Client: My target is the Activity-regulated cytoskeleton-associated protein-like protein from spinach. The site is mostly helical and mixes greasy side chains with amides and acids. How does a minibinder cover the greasy parts without leaving polar groups buried and unpaired?

Target sequence: MFFDGKGNPKQHVAHFIETCNNAGTEGDLLVKQFVRSLKEVAFDWYTDELAPGSIDSWDQMEKMFLNRFFNTRRIVSMLELTQTNQLEGEPVVEYIDRWRTLSLQCKDHLHETSAIDMCIQGMDWDLVYILQGIRPRTIQDLATRAHEMENSLANHEEKSD

Starting binder: SFEDIRKQLLESLKKRAKKAGYKNEEELYEKFEKFIKDIEKEGGLSESEIALKYLEFMKRVLN

This is the structural model for those sequences.
Amino acid sequence: MFFDGKGNPKQHVAHFIETCNNAGTEGDLLVKQFVRSLKEVAFDWYTDELAPGSIDSWDQMEKMFLNRFFNTRRIVSMLELTQTNQLEGEPVVEYIDRWRTLSLQCKDHLHETSAIDMCIQGMDWDLVYILQGIRPRTIQDLATRAHEMENSLANHEEKSD
Amino acid sequence: SFEDIRKQLLESLKKRAKKAGYKNEEELYEKFEKFIKDIEKEGGLSESEIALKYLEFMKRVLN
């Protein structure tokens, strides 16, 4: 009956609606009753993350609930982030996007300097060596610098033929 | 468990050492075991704190 921020949010909505249809609950009461089905992180989302008065209908509640909790079904540990590496043949920009997406799913707060360091350590060695010297200040700057360096290394191999 | 963490970090280290072309694997694993013993002896560290210490370890020994 309760949703705590884990598990299947679509299934929770479906079970909630089935329960409310059996009771004949109308749209405005659906929102109030749905809040009562929330606990822990899910209740905190409703009280702390939503703007006051931002939910005026069941349709809005369902959309906002699914957007919030469908995206957080996968919780990433900081240990998993340290093990996330650039794949063979993967452009560094695509690796950074993938790493950044995983980092947004990490429950622990990660300072941007630590995030940059951790993201760099997962790159191919040639990039790690260079980027540690450059010391980018933001993930966006890291992405720009990493792309430039990867292109430079590719051109070097071409020219040295 | 701590043994599970140790296994995850060792596998991560092996992959990164291979990518870096690190030649002296015995020395690397000796440093890793010392790192693990220091973490275990300190005790009370969260998983996130261990991950950050491992990041600094990797920077120190692979770069």
């Amino acid at each position: 009956m309760f949703f705590d921020g884990k598990g299947n949010p679509k299934q929770h909505v479906a079970h909630f609606i089935e329960t409310c249809n059996n009771a004949g609950t109308e749209g405005d009461l659906l929102v109030k009753q749905f809040v009562r089905s929330l606990k822990e992180v899910a209740f905190d989302w409703y009280t702390d993350e939503l703007a006051p008065g931002s939910i005026d209908s069941w349709d809005q509640m369902e959309k906002m609930f699914l957007n919030r909790f469908f995206n957080t079904r996968r919780i990433v540990s900081m240990l998993e982030l340290t093990q996330t590496n650039q794949l063979e043949g993967e452009p560094v920009v695509e690796y950074i996007d993938r790493w950044r997406t995983l980092s947004l799913q990490c429950k622990d707060h990660l300072h941007e300097t630590s995030a940059i360091d951790m993201c760099i350590q997962g790159m191919d060695w040639d990039l790690v060596y260079i980027l540690q010297g450059i010391r980018p200040r933001t993930i966006q700057d890291l992405a720009t610098r990493a792309h430039e360096m990867e292109n430079s290394l590719a051109n070097h191999e071409e020219k040295s033929d | 468990s701590f043994e599970d963490i140790r296994k995850q970090l060792l596998e991560s280290l092996k992959k990164r050492a291979k990518k870096a072309g690190y030649k002296n694997e015995e020395e690397l694993y000796e440093k890793f075991e010392k790192f693990i013993k220091d973490i275990e002896k300190e005790g009370g560290l969260s998983e996130s704190e261990i991950a950050l210490k491992y990041l600094e370890f990797m920077k120190r020994v692979l770069n």

Consultant: The starting design lays its first and third helices across the site, over target residues that include M78, L79, Q121 and W125. All structures here are computed, and so is every verdict on whether a change helps, harms or maintains binding; nothing is measured. Each variant is built on the current lead and compared with it.

Client: What does K59S do, on the binder's third helix?

Consultant: It ranks lower. K59 forms a salt bridge with target D117 and lies against Q121. Serine has neither the charge nor the reach, which probably explains the drop, although the variant's placement is too uncertain to describe.

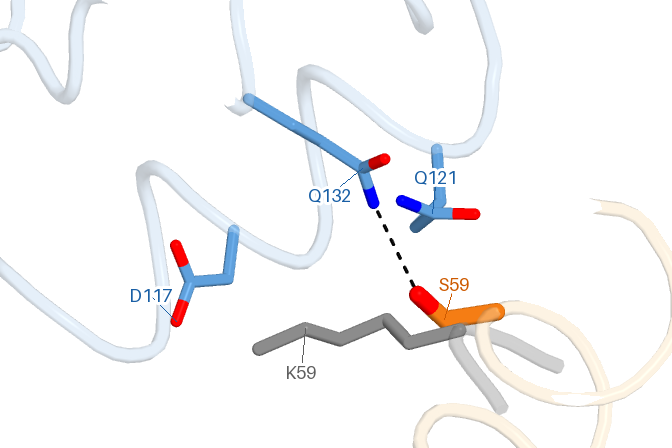
K59S near target D117, Q121 and Q132, with the old side chain gray, the new one orange and target residues blue. Here and below, any dashes link polar atoms that lie close in one sampled model; only those that persist from model to model count as bonds in the text.

Client: And S48E, earlier in that helix?

Consultant: That comes out behind in the prediction. S48 touches target M78 and D108 and hydrogen-bonds to the latter. No dependable pose emerges, but glutamate would bring a longer, negative side chain next to an acid.

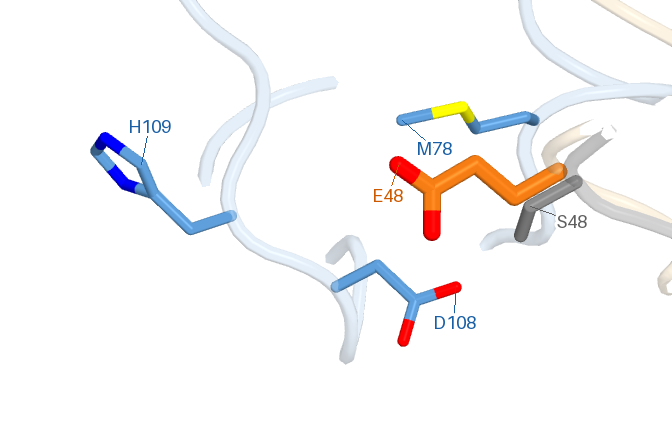
S48E with target M78, D108 and H109.

Client: What about R16L, on the first helix?

Consultant: It ranks below the current lead. R16 hydrogen-bonds to target N85 and to the backbone of T82 and Q121. The variant has no reliable binding arrangement, plausibly because leucine's side chain cannot donate hydrogen bonds.

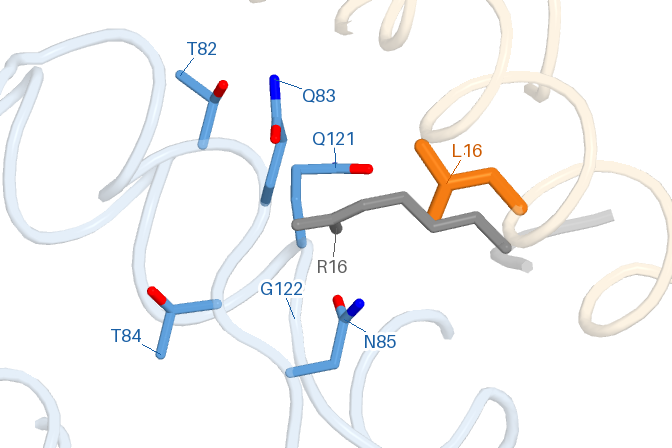
R16L beside target T82, Q83, T84, N85, Q121 and G122.

Client: How does A51E fare?

Consultant: It falls far behind in the prediction. The methyl group of A51 nestles against target M78 and L79. Glutamate would presumably crowd that greasy spot and bury a charge, though the modelled complex is too doubtful to confirm it.

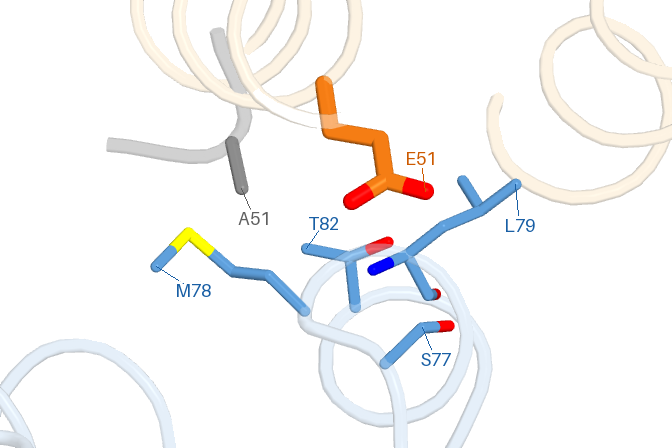
A51E with target S77, M78, L79 and T82.

Client: And A51G?

Consultant: Glycine ranks lower too, less severely, and again without a trustworthy pose. It removes the methyl that meets target M78 and L79, and it tends to weaken helices. Together, these variants suggest a need for a small nonpolar side chain.

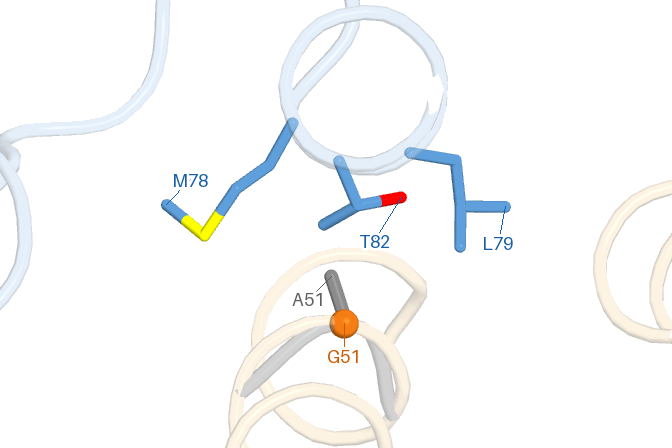
A51G, laid onto the earlier design's pose, with target M78, L79 and T82.

Client: What happens with I5F, near the binder's N-terminus?

Consultant: It ranks far lower. I5 rests against target L79, one aliphatic side chain on another. Phenylalanine is also hydrophobic, but its rigid ring may fit poorly there; the prediction cannot settle on a placement.

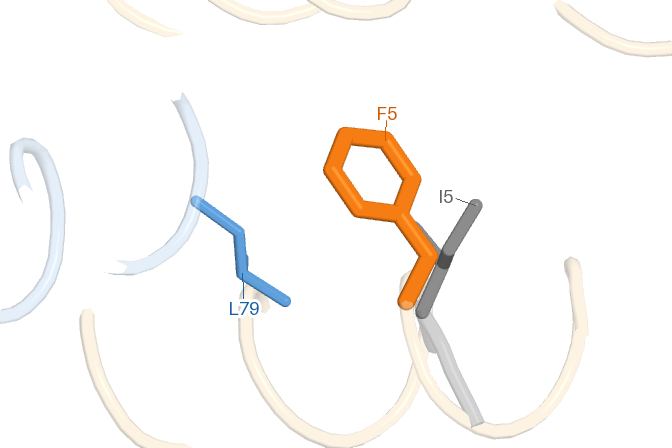
I5F next to target L79.

Client: And I5W?

Consultant: Tryptophan also comes out behind, with its position on the target unresolved. Neither ring seems to substitute for isoleucine against target L79. The larger ring costs less, however, so bulk alone is not the explanation.

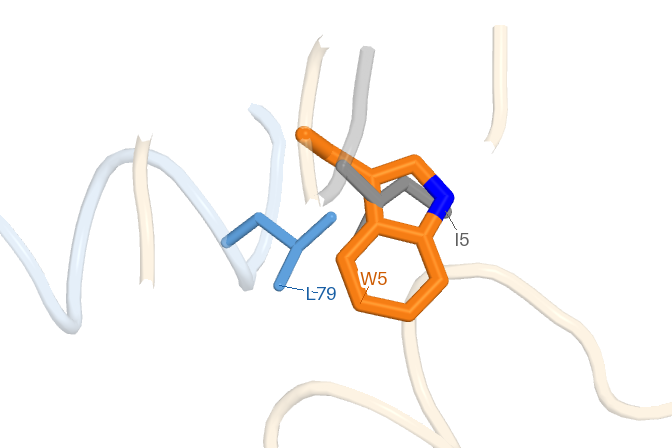
I5W next to target L79.

Client: How about S12F, further along the first helix?

Consultant: It ranks about level. S12 only grazes target T82 and Q83, while phenylalanine leans on both and on N85. Binder R16 and L62 gain contact with target W125, but binder N63 loses it. The binder also gives up Q8's hydrogen bond to Q83 and K19's salt bridge to D124. Gains and losses may cancel, and the starting design remains the current lead.

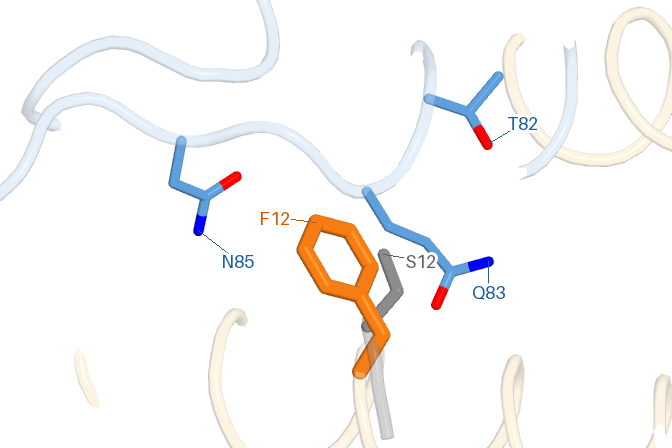
S12F with target T82, Q83 and N85.

Client: What does K19A do, on the same helix?

Consultant: It comes out ahead in the prediction and becomes the current lead. Alanine gives up lysine's salt bridge to target D124 and its hydrogen bond to the Q86 backbone, and merely brushes W125. Elsewhere, binder R16 and L62 settle against W125, and R16 gains a backbone hydrogen bond to it, while binder Q8 loses its bond to Q83 and N63 slips off W125.

Exposed salt bridges often contribute little, and alanine favors helices. Still, S12F produces much the same rearrangement without a gain, so the contacts explain this only partly.

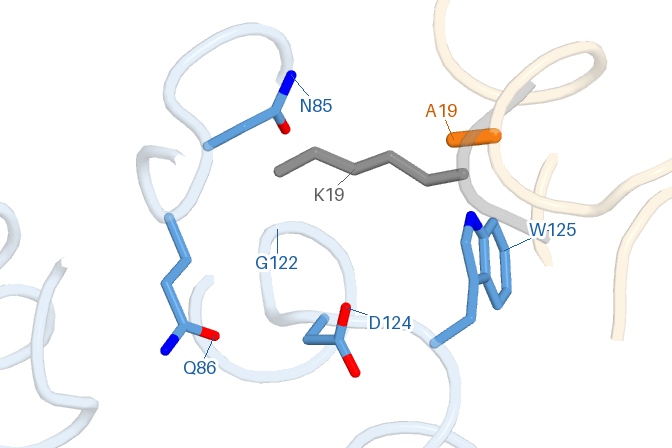
K19A beside target N85, Q86, G122, D124 and W125.

Client: With that in place, what about S12N?

Consultant: It ranks higher, so the current lead is now S12N+K19A. Asparagine touches target Q83, as serine does in the K19A design. Binder Q8 recovers its hydrogen bond to Q83 and L9 joins in against that residue, while K59 loses touch with target Q121. The benefit may come from the first helix sitting better on Q83, since asparagine shows no hydrogen bond of its own to the target.

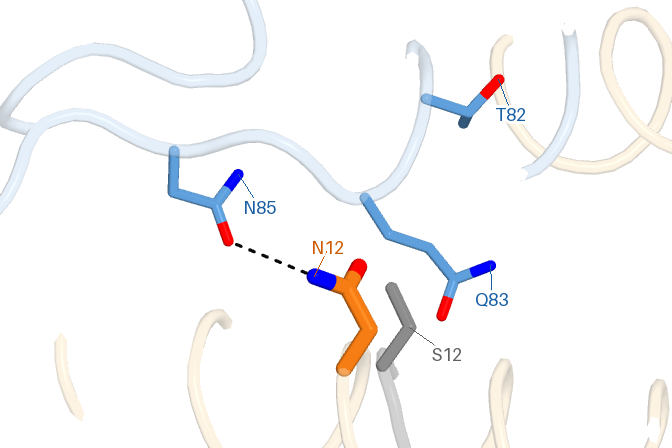
S12N with target T82, Q83 and N85.

Client: And E47S, on the third helix?

Consultant: The ranking is essentially unchanged, and the change is not kept. Both side chains touch target L79, which suggests that glutamate's charge and length matter little here.

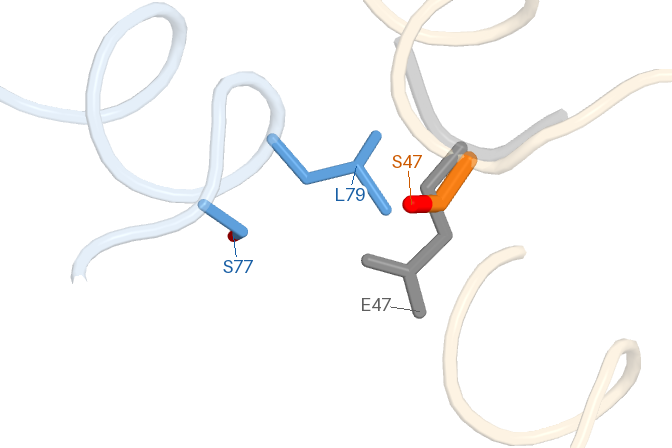
E47S with target S77 and L79.

Client: What about A20S, on the first helix?

Consultant: It finishes roughly even, so alanine stays. Either residue sits against target W125, and the added hydroxyl appears small enough to be tolerated.

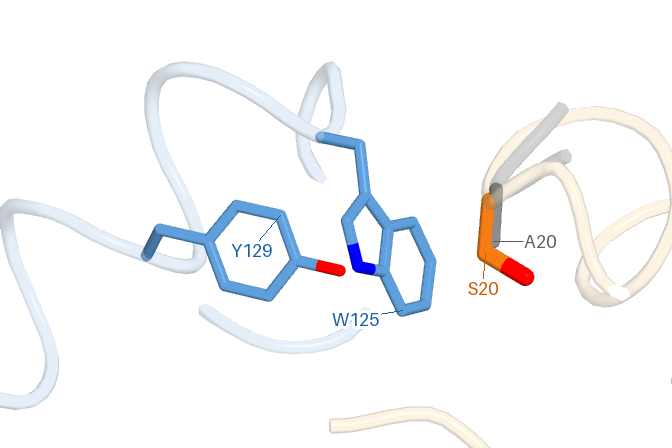
A20S near target W125 and Y129.

Client: How does M58L do, on the third helix?

Consultant: It comes out far behind in the prediction. In the current lead, M58 lies along target Q121. Leucine is shorter and branched, so it may be unable to follow methionine's path, but there is no credible pose to check that against.

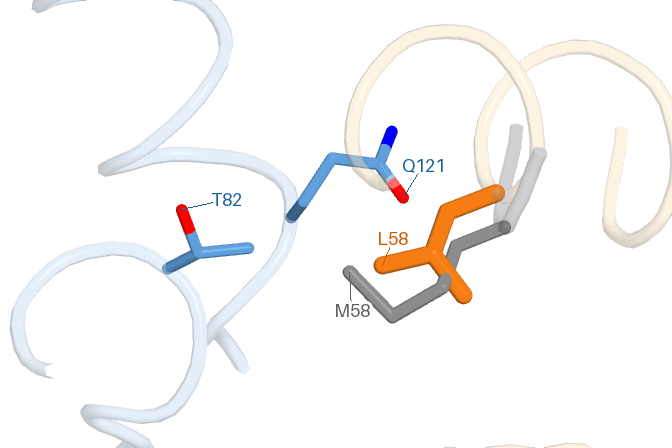
M58L with target T82 and Q121.

Client: And R16I?

Consultant: It ranks much lower. In the current lead, R16 hydrogen-bonds to the backbone of target Q121 and M123, contacts G122 and W125, and shares a backbone hydrogen bond with W125. Like leucine, isoleucine leaves the docking uncertain, and both lack the reach and donor groups that this position seems to need.

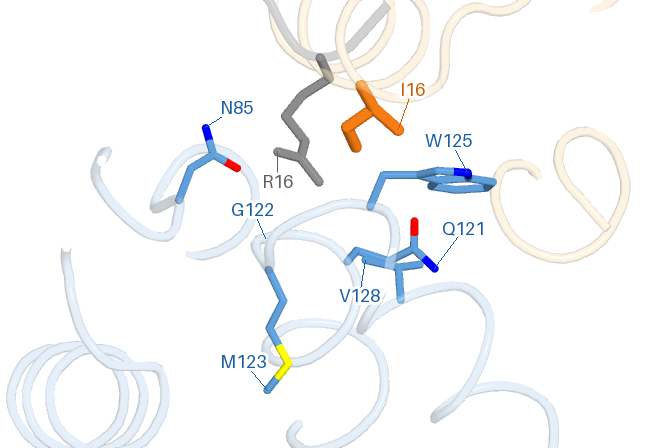
R16I among target N85, Q121, G122, M123, W125 and V128.

Client: What happens with A20L?

Consultant: Leucine ranks far lower. It still meets target W125, but binder L9 loses contact with Q83 and binder N63 no longer rests on Q132. Since alanine and serine both fit, the likely cause is extra bulk nudging the binder out of position.

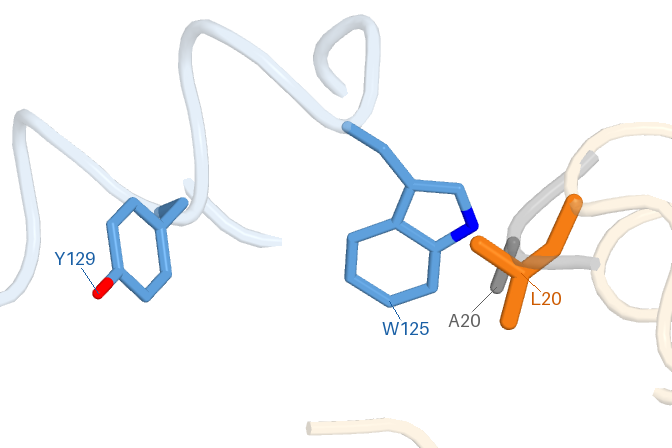
A20L near target W125 and Y129.

Client: What does M58R do?

Consultant: It comes out ahead in the prediction and joins the current lead. Where methionine only touches target Q121, arginine hydrogen-bonds to the backbone of T82 and Q121. Binder K59 regains contact with Q121, although R16 comes away from target G122, L55 from D117, and N63 stops resting on Q132. Like methionine and unlike leucine, arginine has a long, unbranched stem, and its tip can donate to backbone carbonyls, which probably accounts for the gain.

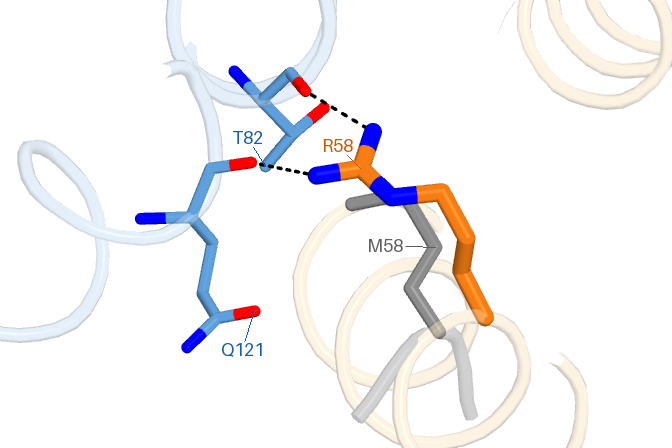
M58R with target T82 and Q121.

Client: Which design is best overall?

Consultant: S12N+K19A+M58R, which ranks far higher than the start and has a confidently predicted interface.

Final binder: SFEDIRKQLLENLKKRAKAAGYKNEEELYEKFEKFIKDIEKEGGLSESEIALKYLEFRKRVLN

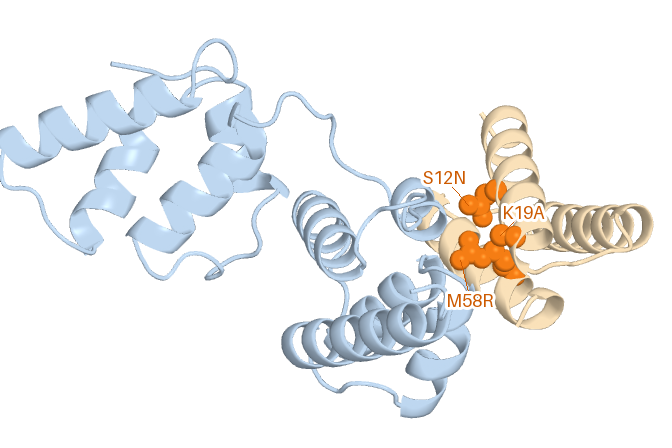
The whole final complex, with the target pale blue, the binder pale orange and the side chains that differ from the start as orange spheres.

Client: So what does this target want from a binder?

Consultant: The predictions favor long hydrogen-bond donors aimed at its backbone: binder R16 for target Q121 and M123, and binder R58 for T82 and Q121. They also favor binder K59 opposite D117 and a small hydroxyl, S48, beside D108. The greasy target pair M78 and L79 is best met by binder A51, with I5 against L79. Binder position 20 should stay small against W125, while asparagine suits position 12 and alanine is preferred to lysine at 19. Position 47 accepts glutamate or serine.

On the binder, the predictions argue against aromatic rings at 5, branched hydrophobic residues at 16, leucine at 20 or 58, glutamate at 48 or 51, glycine at 51 and serine at 59.